# Binding the β-sheet face of an HPF/RaiA protein

An exposed β-sheet poses a mixed chemical problem. Nonpolar side chains lie beside charged ones, and any polar group that a binder covers gives up contact with water. The site on this target, a bacterial HPF/RaiA family ribosome-associated protein, presented valines, threonines and a histidine among acidic and basic residues, with loops and a helix alongside. The binder was a helical minibinder of 92 residues.

Target sequence: MQILVNTDNTIQGSEGLVERIEAIASEGLSRFSDRITRVELHLSDTNAERAGVDKRCVVEVRPKGLDPVVTTEQADTVDKAVASAIHKMVRLLETTFGKLSAGRDH

Starting binder: SEEEKKKLVNKMIKLAKEFLKKNGIKDIEKFSNHLKLYKSSEITADKIIDALAYVRKGEYDENKDKFFEKLDKLDKLSDKLKELVKEEKEKQ

In silico complex, binder last:
């Protein structure tokens, strides 16, 4: 499972930030790691006109043999936006893989 | 009621499709296909925004700045969808 973290120009990327975000994504998706080829996270600051909620994370997961799926969340910190988007992705993948397992003989 | 929920969901989907057209996106089928991952009774404003983000992610490699600019527009649409949900609750 490959994890890529991308930031826009408004978020100061650091080795500590990238490592922290990779850890959140890796741990949150770990139970699907044998069925996921790639995870991409895109981080941006969206606070042009809004107070308090100004970070957005877009998560794309590429499952083996399936079309990519995406979730996105906003929060007041990058860490929270990532955690929330991953939580939505986990729920989506549980349903997606649960239905595939029930409908396929492995 | 479930029928009122379906009407609200359909209105939000129409707004999302108009958003795609205004932004020059021809491939509305990717949006619709991502929504098919959910039961129609479970579609929310958040899931509609997720489906829109899916359509836009395919353009990331072509132009990062336009991808992030369009995420800002997604925030504005998300607020509009949340307001529609709030208005429907106040009628009940």
């Amino acid at each position: 499972m490959q994890i890529l973290v991308n930031t826009d120009n408004t978020i100061q990327g650091s080795e500590g930030l990238v490592e922290r975000i990779e850890a959140i994504a890796s741990e949150g998706l770990s139970r699907f790691s044998d069925r996921i080829t790639r995870v991409e996270l895109h981080l941006s600051d969206t606070n042009a006109e809004r107070a308090g909620v100004d970070k957005r994370c877009v998560v794309e997961v590429r499952p083996k043999g399936l079309d990519p799926v995406v979730t996105t969340e906003q929060a007041d910190t990058v860490d929270k936006a990532v955690a929330s988007a991953i939580h939505k992705m986990v729920r989506l993948l549980e349903t997606t893989f649960g239905k595939l397992s029930a409908g396929r003989d492995h | 009621s479930e029928e009122e929920k379906k009407k609200l969901v359909n209105k939000m989907i129409k707004l999302a499709k108009e958003f795609l057209k205004k932004n020059g996106i021809k491939d509305i089928e990717k949006f619709s296909n991502h929504l098919k991952l959910y039961k129609s009774s479970e579609i929310t404003a958040d899931k509609i925004i997720d489906a829109l983000a899916y359509v836009r992610k395919g353009e990331y490699d072509e132009n990062k700045d336009k991808f992030f600019e369009k995420l800002d527009k997604l925030d504005k649409l998300s607020d509009k969808l949340k307001e529609l949900v709030k208005e429907e609750k106040e009628k009940q």

All structures and binding effects described here were computed, and none was measured. Each mutant was compared with its parent, the best design up to that point. Mutations came in groups, so each outcome belonged to the whole group.

## Helix 3 and the charged strands

The first mutant was D50T/K57M/D72S. Binder D50 had packed against target T71, hydrogen-bonded to the T72 backbone and paired with K88. Binder K57 had lain on target H42, forming salt bridges with E40 and E60 near the like-charged R62, while D72 only grazed target D45 and T46. Predicted affinity fell, and no reliable binding arrangement emerged. Removing charge pairs at separate points along helix 3 may have been responsible.

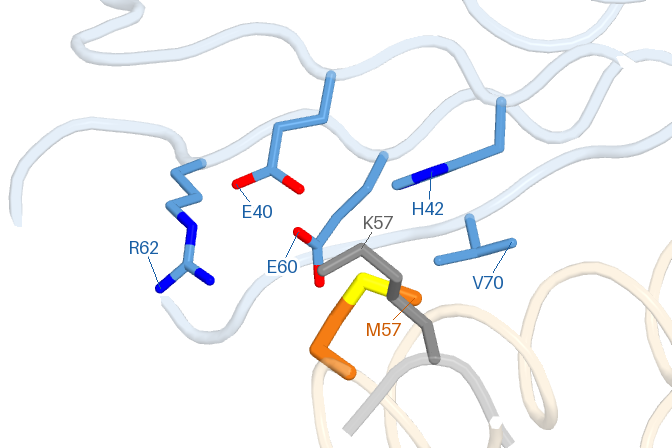
K57M overlaid on the parent's pose near target E40, E60 and R62, with the old side chain gray, the new one orange and target residues blue. Throughout, dashed lines are the polar contacts of just the one model drawn; the text follows the consensus of the predictions, so the two can differ.

D46Y/K57E/L71A replaced an aspartate near target E73, reversed the charge facing target E40 and E60, and shortened a leucine resting on target R56 and V58. The mutant came out behind in the prediction, with its placement uncertain. Glutamate was probably repelled by the target's acids, and alanine could cover little of the leucine's patch.

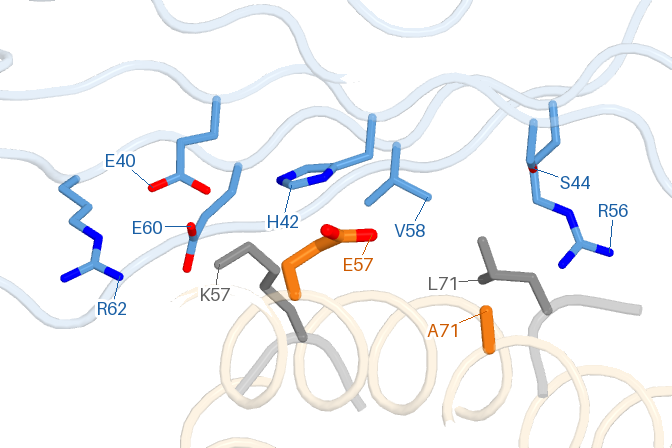
K57E and L71A with target E40, E60, R56 and V58.

In D46M/F68L/L71V, the same aspartate and leucine changed along with F68, which had covered target D8, H42 and S44. Predicted binding was weaker, and the new contacts could not be established. Any relief of repulsion from target E73 was perhaps outweighed by poorer packing from the smaller side chains on helix 4.

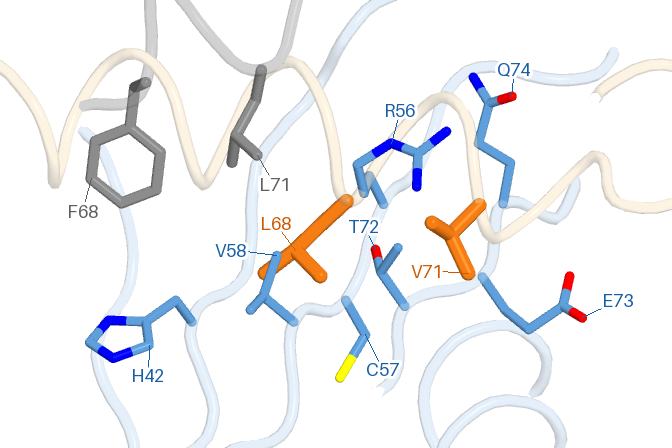
F68L and L71V overlaid on the parent's pose near target H42, R56 and V58.

K57N/F68V/D75E altered the lysine between the target's glutamates, the ring over target S44, and D75, which had hydrogen-bonded to target T46 and Q74 while pairing with R56. The set was predicted to weaken binding and gave no dependable complex. Glutamate kept the charge, but its extra methylene may have misplaced it, while valine offered less surface than the ring.

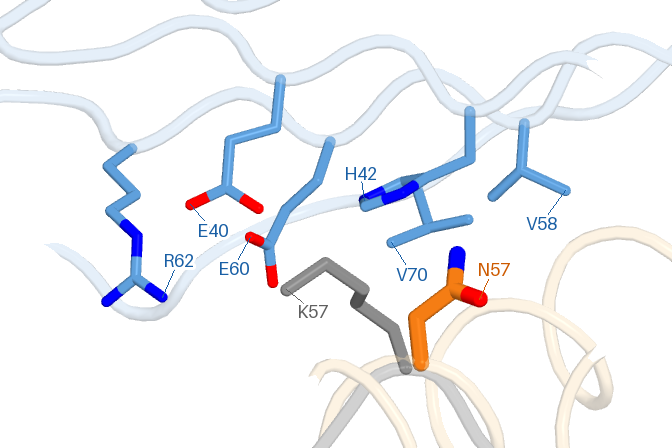
K57N overlaid on the parent's pose near target E40, H42 and E60.

## The strand backbone and the sheet face

Binder H34 had hydrogen-bonded to the backbone of target V70. H34V/F68R/D75Y changed it together with the ring on target H42 and the aspartate paired with target R56. By the model, this mutant was less likely to bind, and its position remained unresolved. A valine side chain cannot form a hydrogen bond and tyrosine lacks aspartate's charge, so lost polar contacts were a plausible cause.

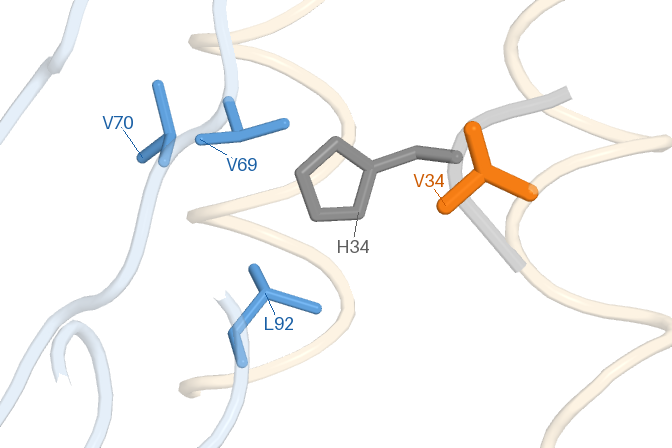
H34V overlaid on the parent's pose beside target V69, V70 and L92.

D46E/D50W/D75L replaced the aspartates near target E73, K88 and R56, respectively. Predicted affinity dropped, with no trustworthy geometry to inspect. Glutamate retained a like charge, while tryptophan and leucine could not form salt bridges. Their added nonpolar surface apparently did not compensate.

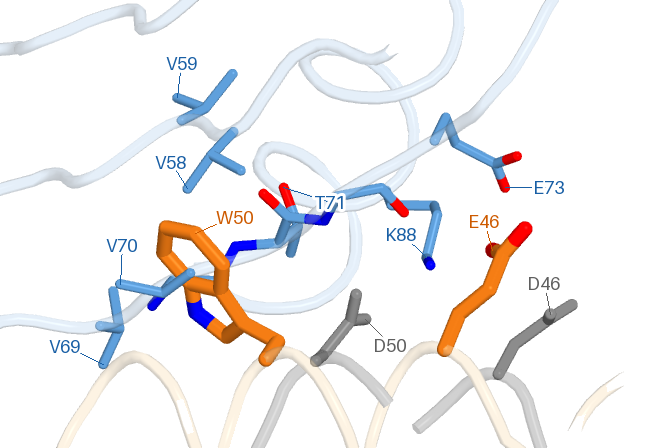
D50W and D46E overlaid on the parent's pose near target T72, E73 and K88.

A53L/F67L/D79L put leucine where alanine had met target T72, phenylalanine had met target H42, and aspartate had paired with target R50. This mutant finished behind the parent in the prediction and lacked a well-defined placement. Leucine may have been too bulky for the first site, the wrong shape for the second and unable to supply charge at the third.

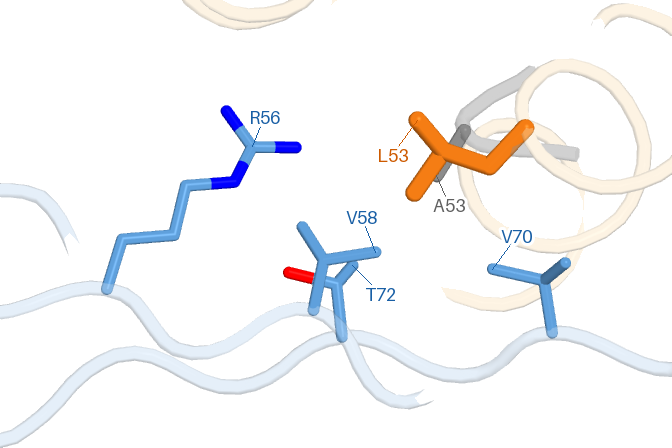
A53L among target V58, V70 and T72.

R56I/K57A/E83K changed binder R56 and E83, neither in steady contact with the target, and K57, which had paired with target E40 and E60 beside R62. Predicted affinity rose sharply, and this mutant became the parent. Binder A57 only brushed target E60 and V70, while I56 and K83 made no lasting contact.

The lysine's salt bridges may not have repaid the cost of shedding water beside an arginine. Methionine, glutamate and asparagine had also removed that positive charge, but they were larger than alanine and came with other interface changes. Effects of I56 or K83 on the binder's own structure also remained possible.

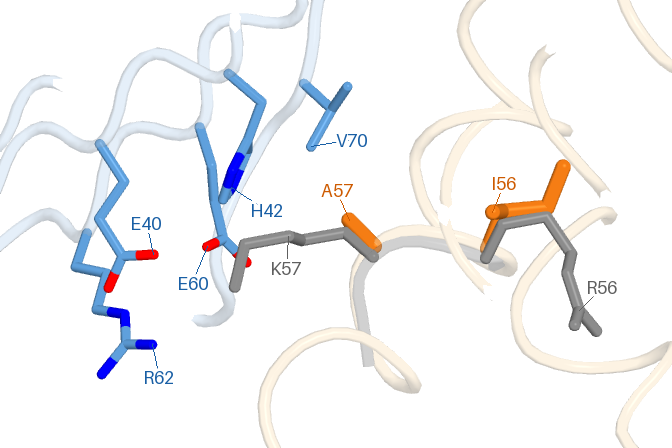
K57A and R56I with target E40, H42, E60 and R62.

## Helix 4 and the target's arginine

In the new parent, binder L37 lay against target V69 and L92, F68 against target D8 and S44, and D72 now paired with target R56. L37K/F68L/D72E was predicted to weaken binding greatly. The complex was too uncertain to read, but placing lysine on a nonpolar patch seemed costly, and leucine may not have filled the ring's space.

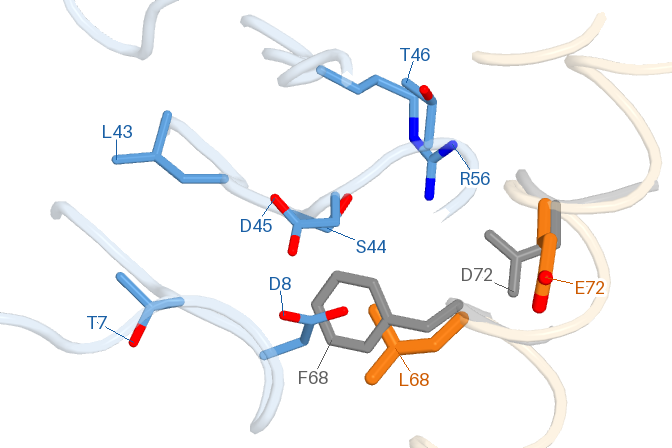
F68L and D72E overlaid on the parent's pose near target D8, S44 and R56.

L71Y/D72Q/D75L changed the cluster around target R56: the leucine packed against it and the aspartates paired with it, of which D75 also hydrogen-bonded to target Q74. Predicted binding was far weaker, and no clear docking arrangement appeared. Neutralizing both acids probably left the arginine without charge partners, and tyrosine may have crowded it.

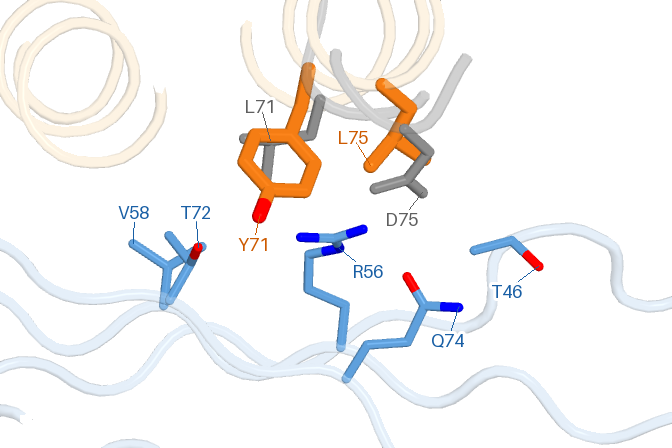
D75L and L71Y with target R56, V58 and Q74.

## Contacts along helices 3 and 4

D50N/Y54F/D75P altered the partner of target K88, the tyrosine lying on target P68 and V70, and an aspartate paired with target R56. The mutant came out far behind in the prediction, without interpretable contacts. Proline, which lacks a backbone NH, may have disrupted helix 4 on top of the lost charges. The effect of removing the tyrosine hydroxyl could not be separated out.

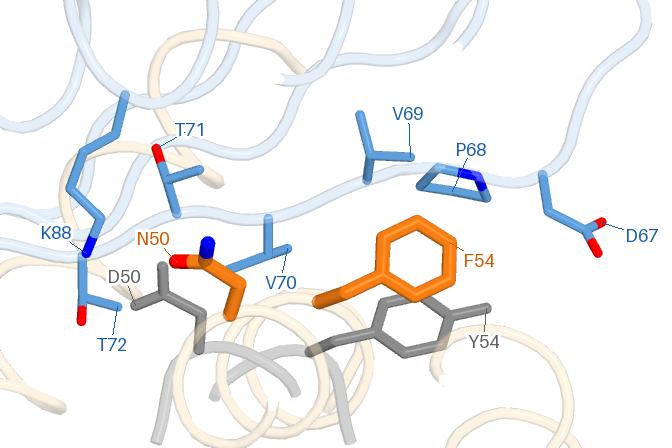
D50N and Y54F overlaid on the parent's pose near target P68, V70 and K88.

With F67L/L71F/D75R, the residues covering target H42 and V58 exchanged side-chain types, and an acid beside target R56 became a base. Predicted affinity fell steeply. No reliable structure showed why, although setting one arginine against another suggested repulsion where there had been attraction.

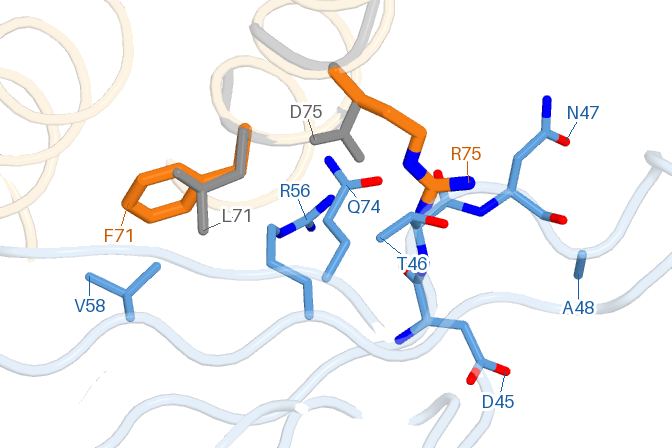
D75R and L71F overlaid on the parent's pose near target T46, R56 and V58.

L37Y/D50Q/Y54L enlarged the residue on target V69 and L92, neutralized the partner of target K88, and removed the ring from target P68 and V70. The model made this mutant much less likely to bind and left its orientation in doubt. Glutamine could still hydrogen-bond, but it was longer and uncharged, and both packing sites may have fitted their new occupants poorly.

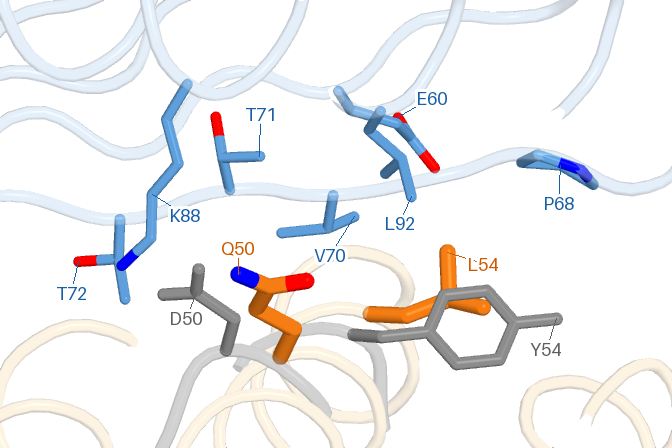
D50Q and Y54L with target P68, V70, T72 and K88.

In I49L/F68K/L71D, an isoleucine skimming target T72 changed along with the ring on target D8 and S44 and the leucine on target R56 and V58. Predicted binding was much weaker, with no settled interface. Although lysine and aspartate complemented nearby target charges on paper, such pairing probably could not replace nonpolar packing.

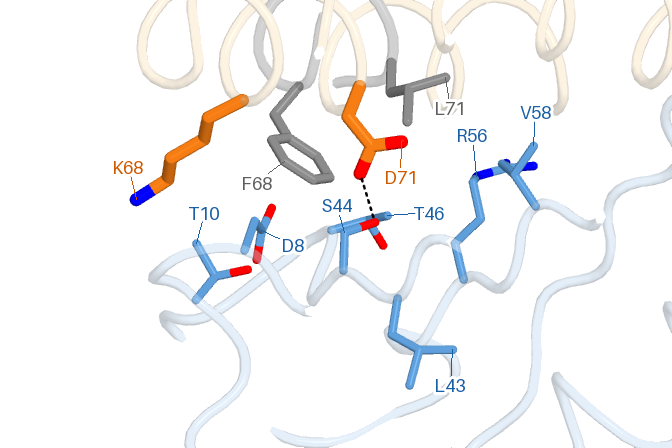
L71D and F68K with target D8, S44, R56 and V58.

## The rim and the centre of the interface

I49T/G58A/K80E changed that same lightly touching isoleucine and two binder residues with no persistent target contact. The combination was predicted to strengthen binding and was carried forward as the parent. Binder T49 still only skimmed target T72, and A58 and E80 gained no steady partners. Elsewhere, binder K64 acquired a hydrogen bond to the backbone of target T7 and F68 regained target H42, while Y60 left target N6 and H42.

Contacts at the mutated positions did not explain the gain. Alanine favors a helix more than glycine does, so a steadier helix 3 was one possibility.

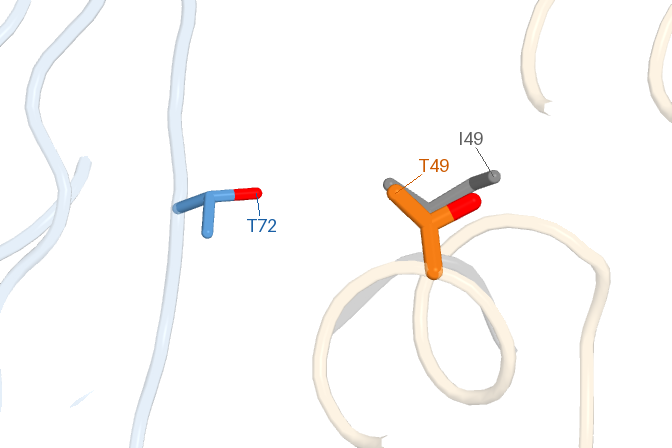
I49T beside target T72.

H34R/D50E/F67D replaced the histidine bonded to the backbone of target V70, the aspartate holding target T72 and K88, and the ring on target H42. Predicted affinity fell a long way, and the binder could not be placed with confidence. The longer polar side chains may have overshot their backbone partners, while aspartate offered little of the ring's packing surface.

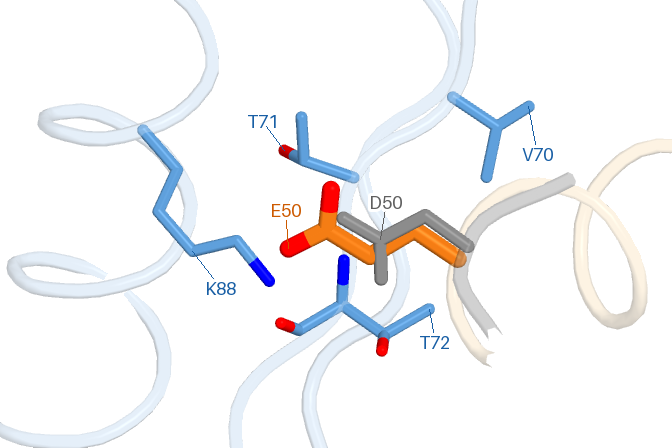
D50E overlaid on the parent's pose near target T71, T72 and K88.

D50N/A57V/F68H changed that aspartate again, with the alanine just reaching target E60 and the ring spanning target T7, D8, H42 and S44. The mutant came out behind in the prediction, though its contacts could be read. Binder N50 kept target T71 and the T72 backbone but lost the K88 salt bridge and the bond to the T72 side chain. Binder V57 packed against target E60 and V70, and H68 shifted onto target D8 and T10. Binder A53 and Y60 picked up target T72 and H42, respectively, while K64 lost its hydrogen bond. The added packing apparently did not offset the lost polar contacts and the displaced ring.

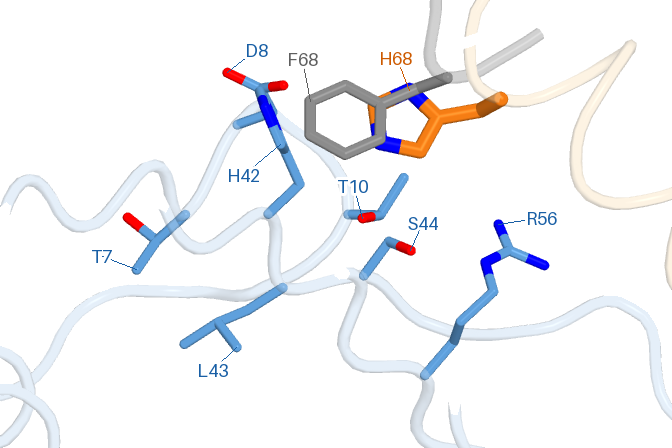
F68H with target T7, D8, T10, H42 and S44.

A53H/K64W/D75W placed rings where alanine had grazed target V70 and T72, lysine had bonded to the backbone of target T7, and aspartate had engaged target R56 and Q74. Predicted binding was far weaker, and no credible complex formed in the model. Crowding and the loss of polar partners were both reasonable explanations.

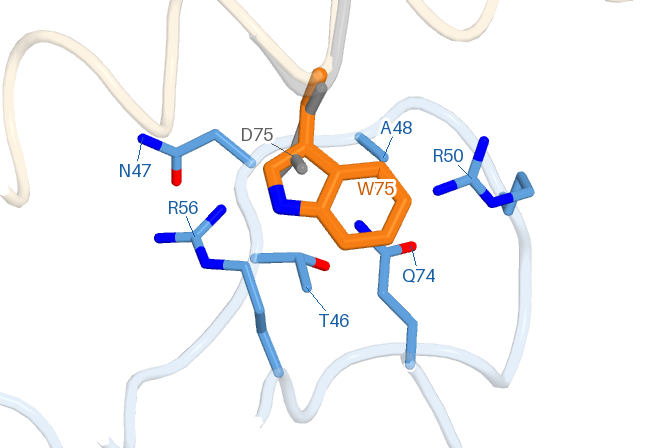
D75W overlaid on the parent's pose near target T46, R56 and Q74.

## The whole interface

The best design overall combined R56I/K57A/E83K with I49T/G58A/K80E. Its predicted binding was far stronger than that of the starting binder, and its interface was modelled with confidence.

Final binder: SEEEKKKLVNKMIKLAKEFLKKNGIKDIEKFSNHLKLYKSSEITADKITDALAYVIAAEYDENKDKFFEKLDKLDKLSDELKKLVKEEKEKQ

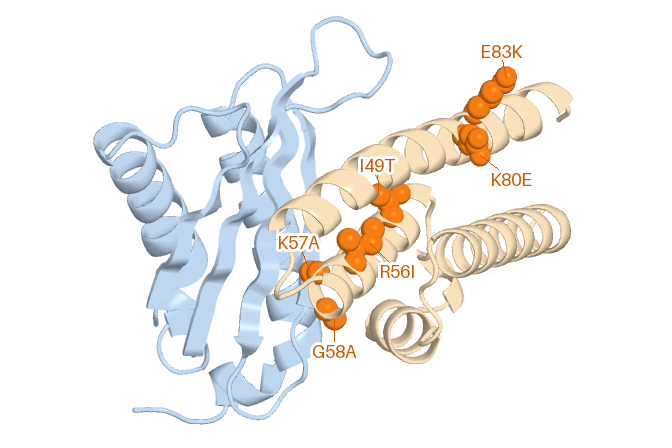
The final complex, with the target pale blue, the binder pale orange and side chains that differ from the start as orange spheres.

The predictions favored short acidic side chains facing the target's bases. Binder D50 joined target K88 and T72, D72 and D75 surrounded target R56, and D79 met target R50. Every mutant that replaced D50 or D75 fell behind, even with glutamate, although other mutations always came along. Hydrogen-bonding side chains at binder positions 34 and 64 reached the target's backbone at V70 and T7.

For packing, the predictions favored phenylalanines at binder positions 67 and 68 around target H42, leucine at 71 on target R56 and V58, and tyrosine at 54 on target P68 and V70. Binder L37 and Y38 covered target L92. Alanine was preferred at binder positions 53 and 57, over the sheet, and accompanied a gain at 58.

The changes to avoid, by these predictions, were charges at the nonpolar packing sites, smaller replacements for the phenylalanines, added bulk against the sheet, and neutral or basic residues in place of the aspartates serving target K88 and R56.